# Antibody variants against an Actinomycetes carrier domain

A methionine on one helix of the target, a carrier domain-containing protein from Actinomycetes, lies against both chains of the starting antibody Fv. Around it are more hydrophobic side chains, two serines and several charged residues.

Target sequence: MTDTPSERPGADQIAAGVTAFLHERVKVTPDPEQDLFAAGLVSSMFAMELVVHLEREHDIVIAGPDLVLDNFRSVRRMTDLVLRLREEPVASGA

Starting Fv: VH: EVQLVQSGAEVKKPGESLKISCKGSGYTFTDSIIGWVRQMPGKGLEWMGMILAGEDVSYYSEKFKVQVTISADKSISTAYLQWSSLKASDTAMYYCARNEGLESSYFDYWGQGTLVTVSS VL: DIVMTQTPLSLSVTPGQPASISCRSSQSFLDEVLQRLLHWYLQKPGQSPQLLIYELSNRFSGVPDRFSGSGSGTDFTLKISRVEAEDVGVYYCMQNQIALITFGQGTKVEIK

The predicted pose of the binder on its target:
């Protein structure tokens, strides 16, 4: 019996992906609710790499009012951001 | 010792192109972020944009997004700021500044500045 | 964008007297993590800017202890307990949210 592929990743899968990226780049495996910036695990400048990663991995655009530190303070917050932005209409792309 | 050395002063005419440079030494260039800051004559500091040197990814302030291009050449530890068509209003001092990367949110070392004068 | 407004824009101080520079943001820095995104720079006459205070209140290497930073919410302050001749220059606050870096307009400090 083969599993049917093709569903978009759920919250747990998104969180696991973000956690894997953090492990690869900064060698940490934080709890989903852990504040990454209060703990000193990442900086606001490193958050630009998180933006690039999330945009590429999830085919979303993070810009304007969403480009704020609060959205990147934990794995949970980044997961919620991805879930919200993939549900929003994209401006006529081109 | 960390140093950022910028290219020399430029005198240009409107419509000309220009590329100025910022060479880093004394640290691992690809672990850093290089920001560009404009200071118009007698005015304050304005952040223009930055490049994640290791990722070769640039970000711009909205004001400068279509006016300049920020790039880097990792093989020579150098970041660039360039205009395709200068205007007289681009007359200013331009600084590069380093963010150390993963552990900080501020610019710790600055280049000496490149004065760009654009006049008819 | 987050606008940083400095007051005063110019300050003349008798040597040995205190000075205080205010930086007010257009948006509140709601907690201690966000407040650490506030930094101070000094640009001495004819020089590049240099880091003075990072993450709200930490003095950068080589900065004398007469300099201190503090603040919360929208209001941030740089204090110089006793101004010396070498302290002349323009002081800037800077905030650094992701890709939304802005400077205050600067405070020029002179000796009278």
């Amino acid at each position: 019996m083969t599993d049917t592929p093709s569903e978009r990743p759920g919250a747990d899968q998104i969180a696991a992906g973000v956690t894997a990226f953090l492990h690869e780049r900064v060698k940490v495996t934080p709890d989903p609710e852990q504040d990454l910036f209060a703990a000193g695990l990442v900086s606001s400048m490193f958050a630009m790499e998180l933006v690039v990663h999330l945009e590429r991995e999830h085919d979303i655009v993070i810009a304007g009012p969403d480009l704020v530190l609060d959205n990147f303070r934990s794995v949970r917050r980044m997961t919620d951001l991805v879930l919200r932005l993939r549900e929003e209409p994209v401006a006529s792309g081109a | 010792e960390v140093q950022l050395v910028q290219s020399g002063a430029e005198v240009k005419k409107p419509g000309e192109s220009l590329k100025i440079s910022c060479k880093g030494s004394g640290y691992t260039f690809t672990d850093s972020i290089i920001g560009w800051v404009r200071q118009m004559p007698g005015k304050g500091l304005e952040w223009m944009g930055m490049i994640l040197a290791g990722e070769d990814v640039s970000y711009y302030s909205e004001k400068f997004k279509v006016q300049v291009t920020i790039s880097a050449d990792k093989s020579i530890s150098t970041a660039y700021l360039q205009w395709s068509s200068l205007k007289a209003s681009d007359t200013a001092m331009y600084y590069c500044a380093r963010n150390e990367g993963l552990e900080s949110s501020y610019f710790d070392y600055w280049g000496q500045g490149t004065l760009v004068t654009v006049s008819s | 964008d987050i606008v940083m407004t400095q007051t005063p824009l110019s300050l003349s101080v008798t040597p040995g007297q205190p000075a205080s520079i205010s930086c007010r943001s257009s948006q509140s820095f709601l907690d201690e993590v966000l407040q650490r995104l506030l930094h101070w720079y000094l640009q001495k006459p004819g020089q590049s800017p240099q880091l003075l205070i990072y993450e709200l209140s930490n003095r950068f290497s080589g900065v004398p202890d007469r300099f201190s930073g503090s603040g919360s919410g929208t209001d941030f302050t740089l204090k110089i307990s006793r101004v010396e001749a070498e302290d002349v220059g323009v002081y800037y606050c800077m905030q650094n949210q992701i890709a939304l870096i802005t400077f205050g307009q600067g405070t020029k400090v002179e000796i009278k």

Plausible as they may look, all structures and binding effects here are computed, not measured. Antibody residues carry the prefix VH or VL and are numbered sequentially along each chain; residues without a prefix belong to the target. Each mutant is made from the running best, which at first is the starting Fv.

## 1. VL D31→K and VL R36→I

In CDR-L1, VL D31 forms a salt bridge with R73, while VL R36 grazes F37 and A38. Would dropping this mutant mean missing a better binder?

No, drop it: predicted binding declines sharply. The model gives no reliable pose, so the new contacts are unknown. Lysine would put a positive charge near R73 in place of the salt bridge, a likely cost, though either replacement could contribute.

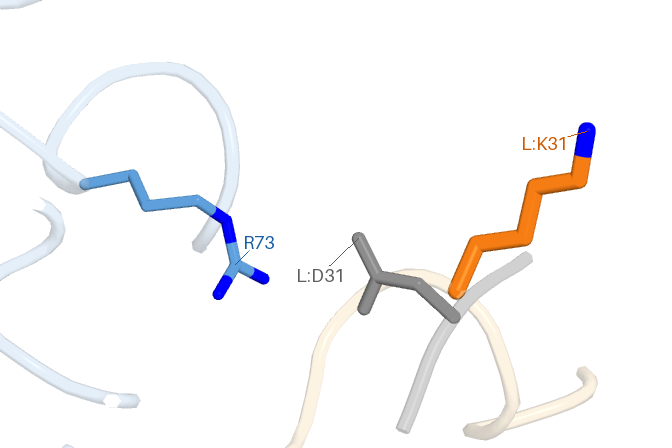
VL D31→K beside target R73, with the old side chain in gray, the new one in orange and target residues in blue. Here and below, any dashes link polar atoms that lie close in one sampled model; the text follows the consensus of the predictions, so the two can differ.

## 2. VL Q97→I

VL Q97, in CDR-L3, only brushes V68 and L69. What's the verdict on isoleucine here?

Unfavourable, with weaker predicted binding. The complex cannot be placed with confidence, and the faint original contacts do not explain the loss. Hydrophobic neighbours alone are no guarantee that a hydrophobic replacement will suit.

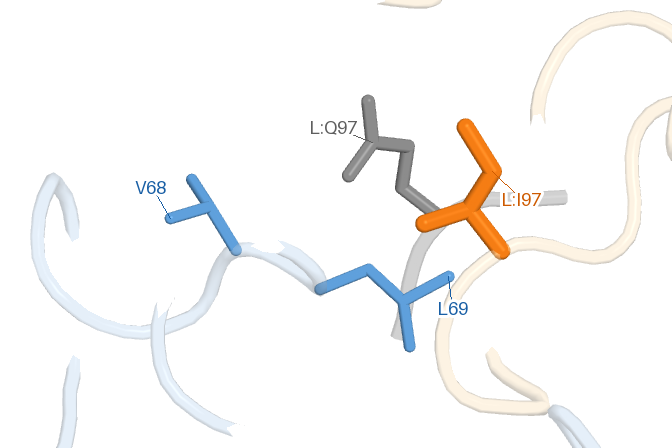
VL Q97→I with target V68 and L69.

## 3. VL V33→I and VL I98→W

VL V33 in CDR-L1 rests on F37, A38 and R73. VL I98 in CDR-L3 sits in a hydrophobic patch of A47, M48, L67, L69 and F72. With both enlarged, does the antibody attach better than before?

No, it is predicted to attach far less well, and no trustworthy pose emerges. Tryptophan may be too bulky for the patch, but this mutant alone cannot separate the two replacements.

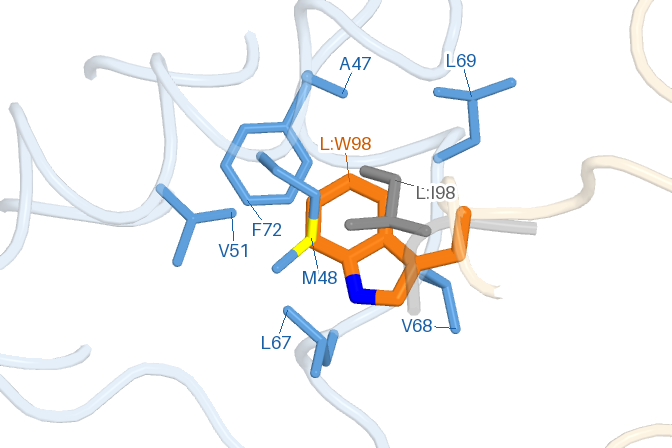
VL I98→W among target A47, M48, V51, L67, V68, L69 and F72.

## 4. VH S104→Q

VH S104, in CDR-H3, hydrogen-bonds to S43 through its backbone. How does the glutamine mutant stack up against the running best?

Roughly level in predicted binding, so it is not carried forward. Glutamine merely skims M45, and the bond to S43 goes. So do the backbone bond from VH G101 to S43 and the contact of VH Y59 with V52, which suggests that these interactions are not decisive in this pose.

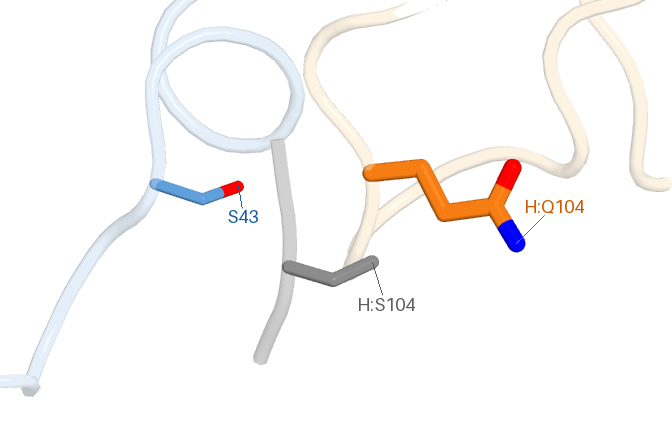
VH S104→Q with target S43.

## 5. VL V33→I

This time VL V33, which lies against F37, A38 and R73, is replaced alone. Would leaving this mutant out cost us a better binder?

No, it is predicted to bind about the same, and the starting Fv remains the running best. Isoleucine keeps the contacts with F37 and A38 but loses R73. Since it is tolerated alone, VL I98→W becomes the likely cause of the large loss in mutant 3.

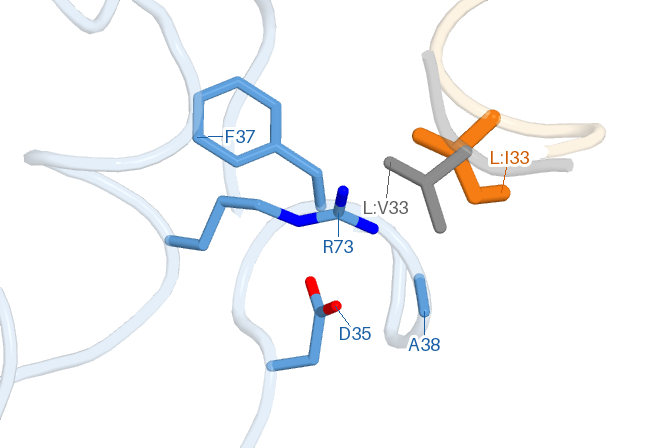
VL V33→I with target D35, F37, A38 and R73.

## 6. VL R36→I and VL A99→R

VL R36 lightly touches F37 and A38, and VL A99 in CDR-L3 sits against M48. What's the verdict on this pair?

Unfavourable: computed binding weakens, with no dependable pose to inspect. A long, charged arginine may fit poorly where alanine meets methionine. However, VL R36→I also appears in mutant 1 and could contribute to both losses.

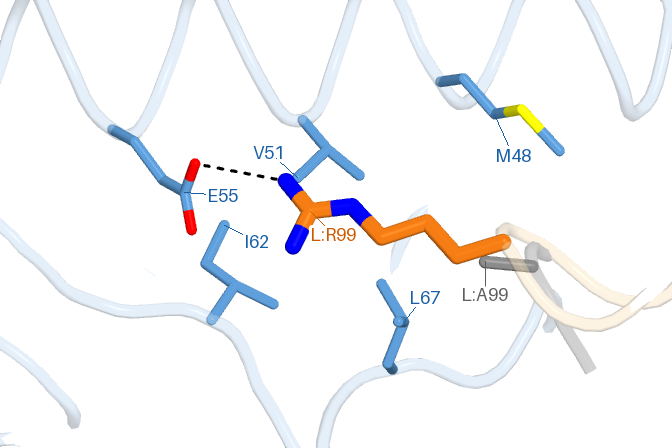
VL A99→R with target M48, V51, E55, I62 and L67.

## 7. VH N99→T and VL D31→Y

VH N99 in CDR-H3 lies against M45, and VL D31 pairs with R73. Does the antibody attach better after these replacements?

No, it is expected to attach less well, and its pose is uncertain. Tyrosine cannot form the salt bridge, and branched threonine may sit awkwardly beside M45. Both mutants lacking VL D31 fall behind, consistent with a useful charge pair, although neither tests it alone.

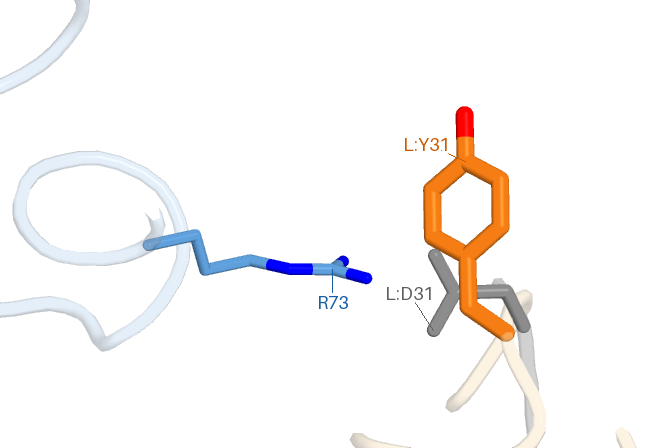
VL D31→Y near target R73, with the mutant laid onto the earlier design's pose.

## 8. VL N96→Y

VL N96, in CDR-L3, packs against M45. How does a tyrosine mutant compare with the running best?

Far ahead in predicted binding, and it becomes the running best. The tyrosine itself only grazes S44, but the pose shifts. VH I33 gains contacts with S44 and M48, and VH G101 forms a backbone-to-backbone hydrogen bond with M45. Meanwhile VH N99 leaves M45, VH L102 leaves F46, and VH S104 loses its bond to S43. The gain probably reflects this reseating more than any direct grip by the ring.

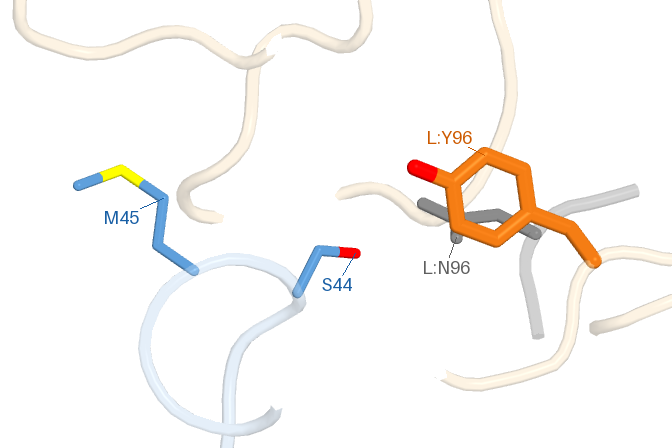
VL N96→Y with target S44 and M45.

## 9. VH G101→P

VH G101, in CDR-H3, now makes backbone-to-backbone hydrogen bonds with S44 and M45. Would skipping proline here mean missing a better binder?

Yes, keep it: predicted binding improves, making this the running best. Proline packs against F46 and E49, and its backbone bonds to S43. The pose moves again, returning VH N99 to M45, while VH E55 gains contact with V52 and a backbone bond to R56. S44 loses its contacts with VH I33, VH S104 and VH S105.

Proline has no backbone NH to donate, but its ring adds nonpolar surface and may stiffen the loop in a suitable shape.

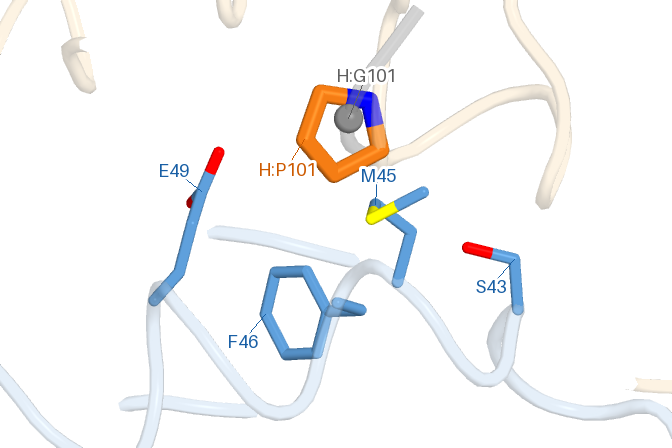
VH G101→P with target S43, M45, F46 and E49, the old binder laid onto the new pose.

## 10. VL Y96→N and VL I98→L

In the current pose, VL Y96 lies against S44, M45 and M48, and VL I98 against A47, L67, V68, L69 and F72. What's the verdict on restoring asparagine while introducing leucine?

Favourable: modelled binding improves, and both replacements enter the running best. Leucine keeps all of isoleucine's partners and adds M48, while asparagine just brushes S44 and M45. VH M50 gains M45, and VL Q97 hydrogen-bonds to the backbone of L69. VH I33 loses M45, and VH L52 loses E49.

Leucine branches farther from the backbone and may fit the patch better, but neither replacement is isolated. The tyrosine that helped earlier appears dispensable in this setting.

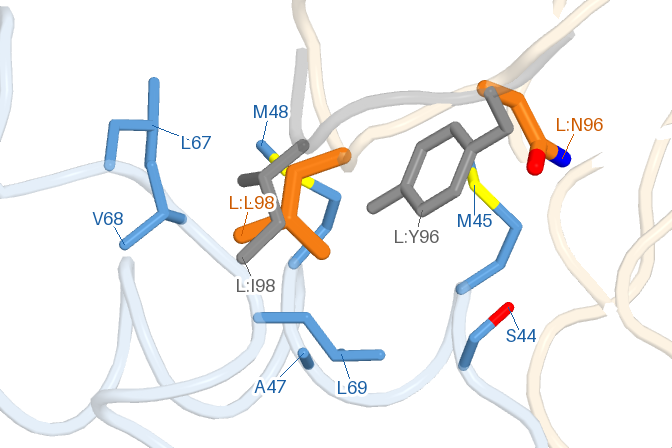
VL I98→L and VL Y96→N with target S44, M45, A47, M48, L67, V68 and L69.

## 11. VH N99→D and VH F107→L

VH N99 and VH F107, both in CDR-H3, press against M45. Does the antibody hold the target better after this change?

No, its predicted hold is weaker. Aspartate still touches M45, but leucine makes no steady contact. VH M50 also loses M45, although VH I33 regains it among other adjustments. Losing an aromatic partner for methionine, placing a charge beside it, or both could account for the decline.

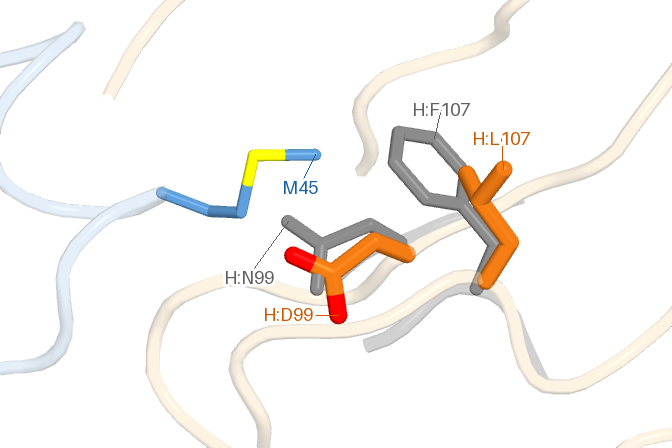
VH N99→D and VH F107→L with target M45.

## 12. VH S104→G

In the running best, the backbone of VH S104 again bonds to S43. How does the glycine mutant stack up?

About level in computed binding, so serine stays. The backbone bond survives without a side chain. Elsewhere, gained contacts with M45 and E49 may offset lost ones with R25, L69 and R73.

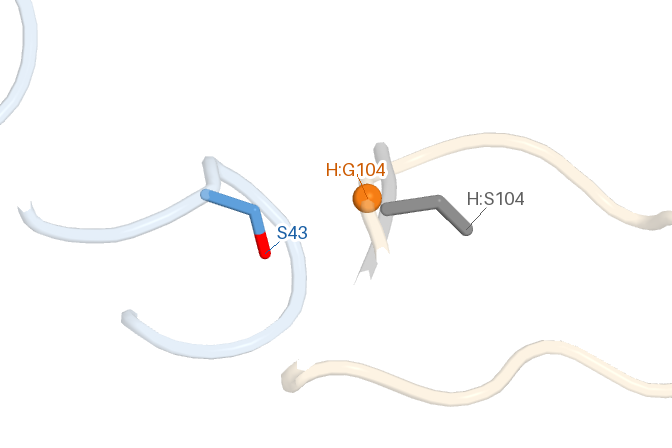
VH S104→G with target S43.

## 13. VH S104→A

Alanine removes only the hydroxyl of VH S104, whose backbone bonds to S43. Would setting this mutant aside mean missing a better binder?

No, predicted binding is about the same, and the running best stands. The bond persists, and VH P101 gains contact with E49. With glutamine, glycine and alanine all neutral where tried, the side chain here seems to matter little.

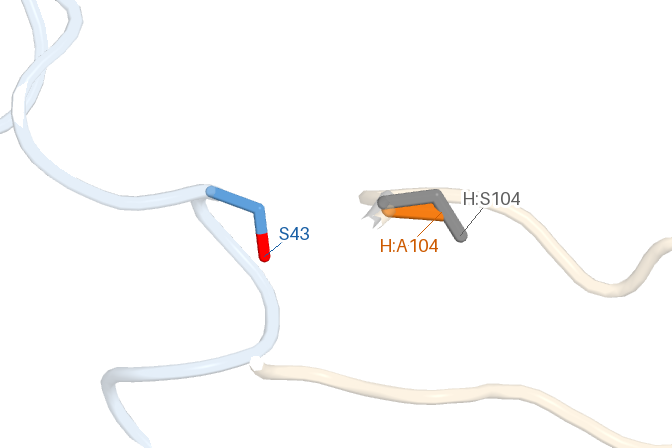
VH S104→A with target S43.

## 14. VH L52→Y and VH E55→D

In CDR-H2, VH L52 rests on M48. VH E55 touches V52, bonds through its backbone to R56, and lies near the like charge of E49. What's the verdict on replacing both?

Strongly unfavourable, with much weaker predicted binding. Tyrosine contacts M48 and E49 and hydrogen-bonds to the backbone of M45. Aspartate loses V52 and R56 yet stays near E49. Among other shifts, VH M50 loses M48. The shorter acid may keep the repulsion without the useful contacts, or tyrosine may crowd its neighbours; the pair leaves this unresolved.

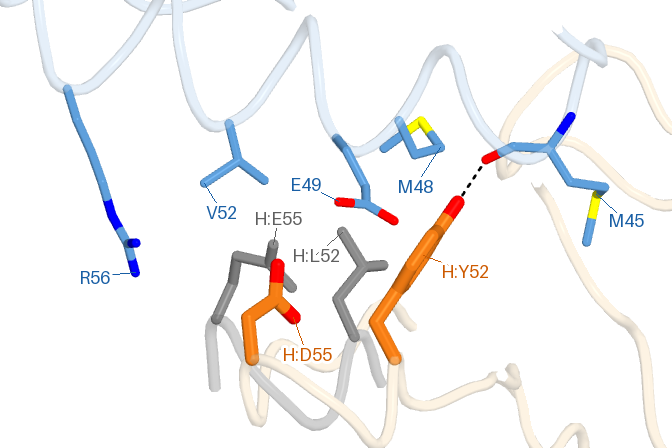
VH L52→Y and VH E55→D with target M45, M48, E49, V52 and R56.

## 15. VH V57→F and VH L102→W

VH V57 in CDR-H2 meets V52, while VH L102 in CDR-H3 nestles against R25, V26 and F46. Does the antibody attach better with aromatic rings at both positions?

No, it is predicted to attach far less well. Phenylalanine still meets V52, but tryptophan only skims S43 and F46, and VH P101 loses F46. Disrupted packing around F46 is a plausible cause, though a cost from phenylalanine cannot be excluded.

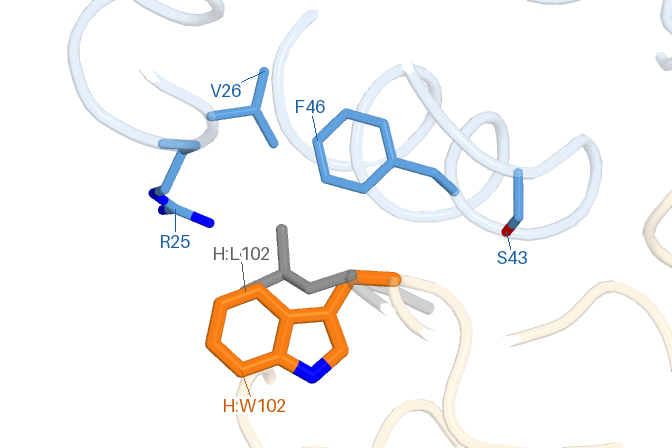
VH L102→W with target R25, V26, S43 and F46.

## The final design and the target's preferences

Mutant 10 is the best overall, with a confidently modelled interface and far better predicted binding than the start. Because VL N96 is restored, it differs from the start only by VH G101→P and VL I98→L.

Final Fv: VH: EVQLVQSGAEVKKPGESLKISCKGSGYTFTDSIIGWVRQMPGKGLEWMGMILAGEDVSYYSEKFKVQVTISADKSISTAYLQWSSLKASDTAMYYCARNEPLESSYFDYWGQGTLVTVSS VL: DIVMTQTPLSLSVTPGQPASISCRSSQSFLDEVLQRLLHWYLQKPGQSPQLLIYELSNRFSGVPDRFSGSGSGTDFTLKISRVEAEDVGVYYCMQNQLALITFGQGTKVEIK

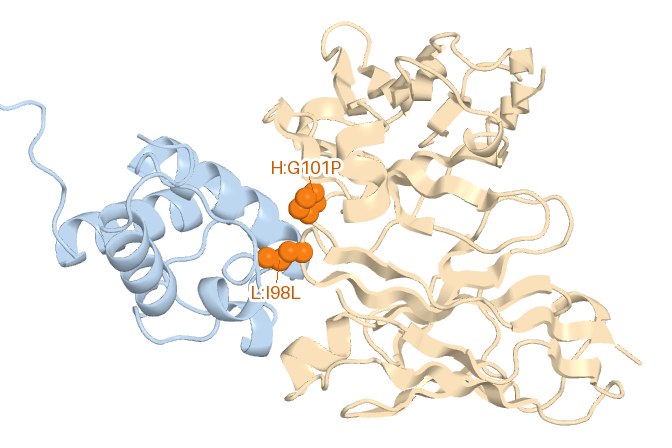
The whole final complex, with the target in pale blue, the binder in pale orange and side chains that differ from the start as orange spheres.

The predictions favour close, largely nonpolar packing around the target's two interface methionines. M45 is met by VH M50, VH N99, VH P101 and the aromatic VH F107, and M48 by VH M50, VH L52, VH Y59, VL L98 and the small VL A99. Compact aliphatic side chains suit the flanks: VH P101 and VH L102 against F46, and VL L98 in the patch around L67, L69 and F72.

At the rim, the favoured design pairs acids with arginines, VL D31 with R73 and VH D31 with R25. The polar VL R36 and VL Q97 bond to the target backbone at F37 and L69. VH S104 binds through its own backbone and tolerates varied side chains.

Most losses come from paired replacements, so the cautions are tentative. The predictions argue against tryptophan in place of VL L98 or VH L102, added charge beside the methionines, and trimming VH F107 or VH E55. They likewise favour keeping the acid at VL D31 and glutamine rather than isoleucine at VL Q97.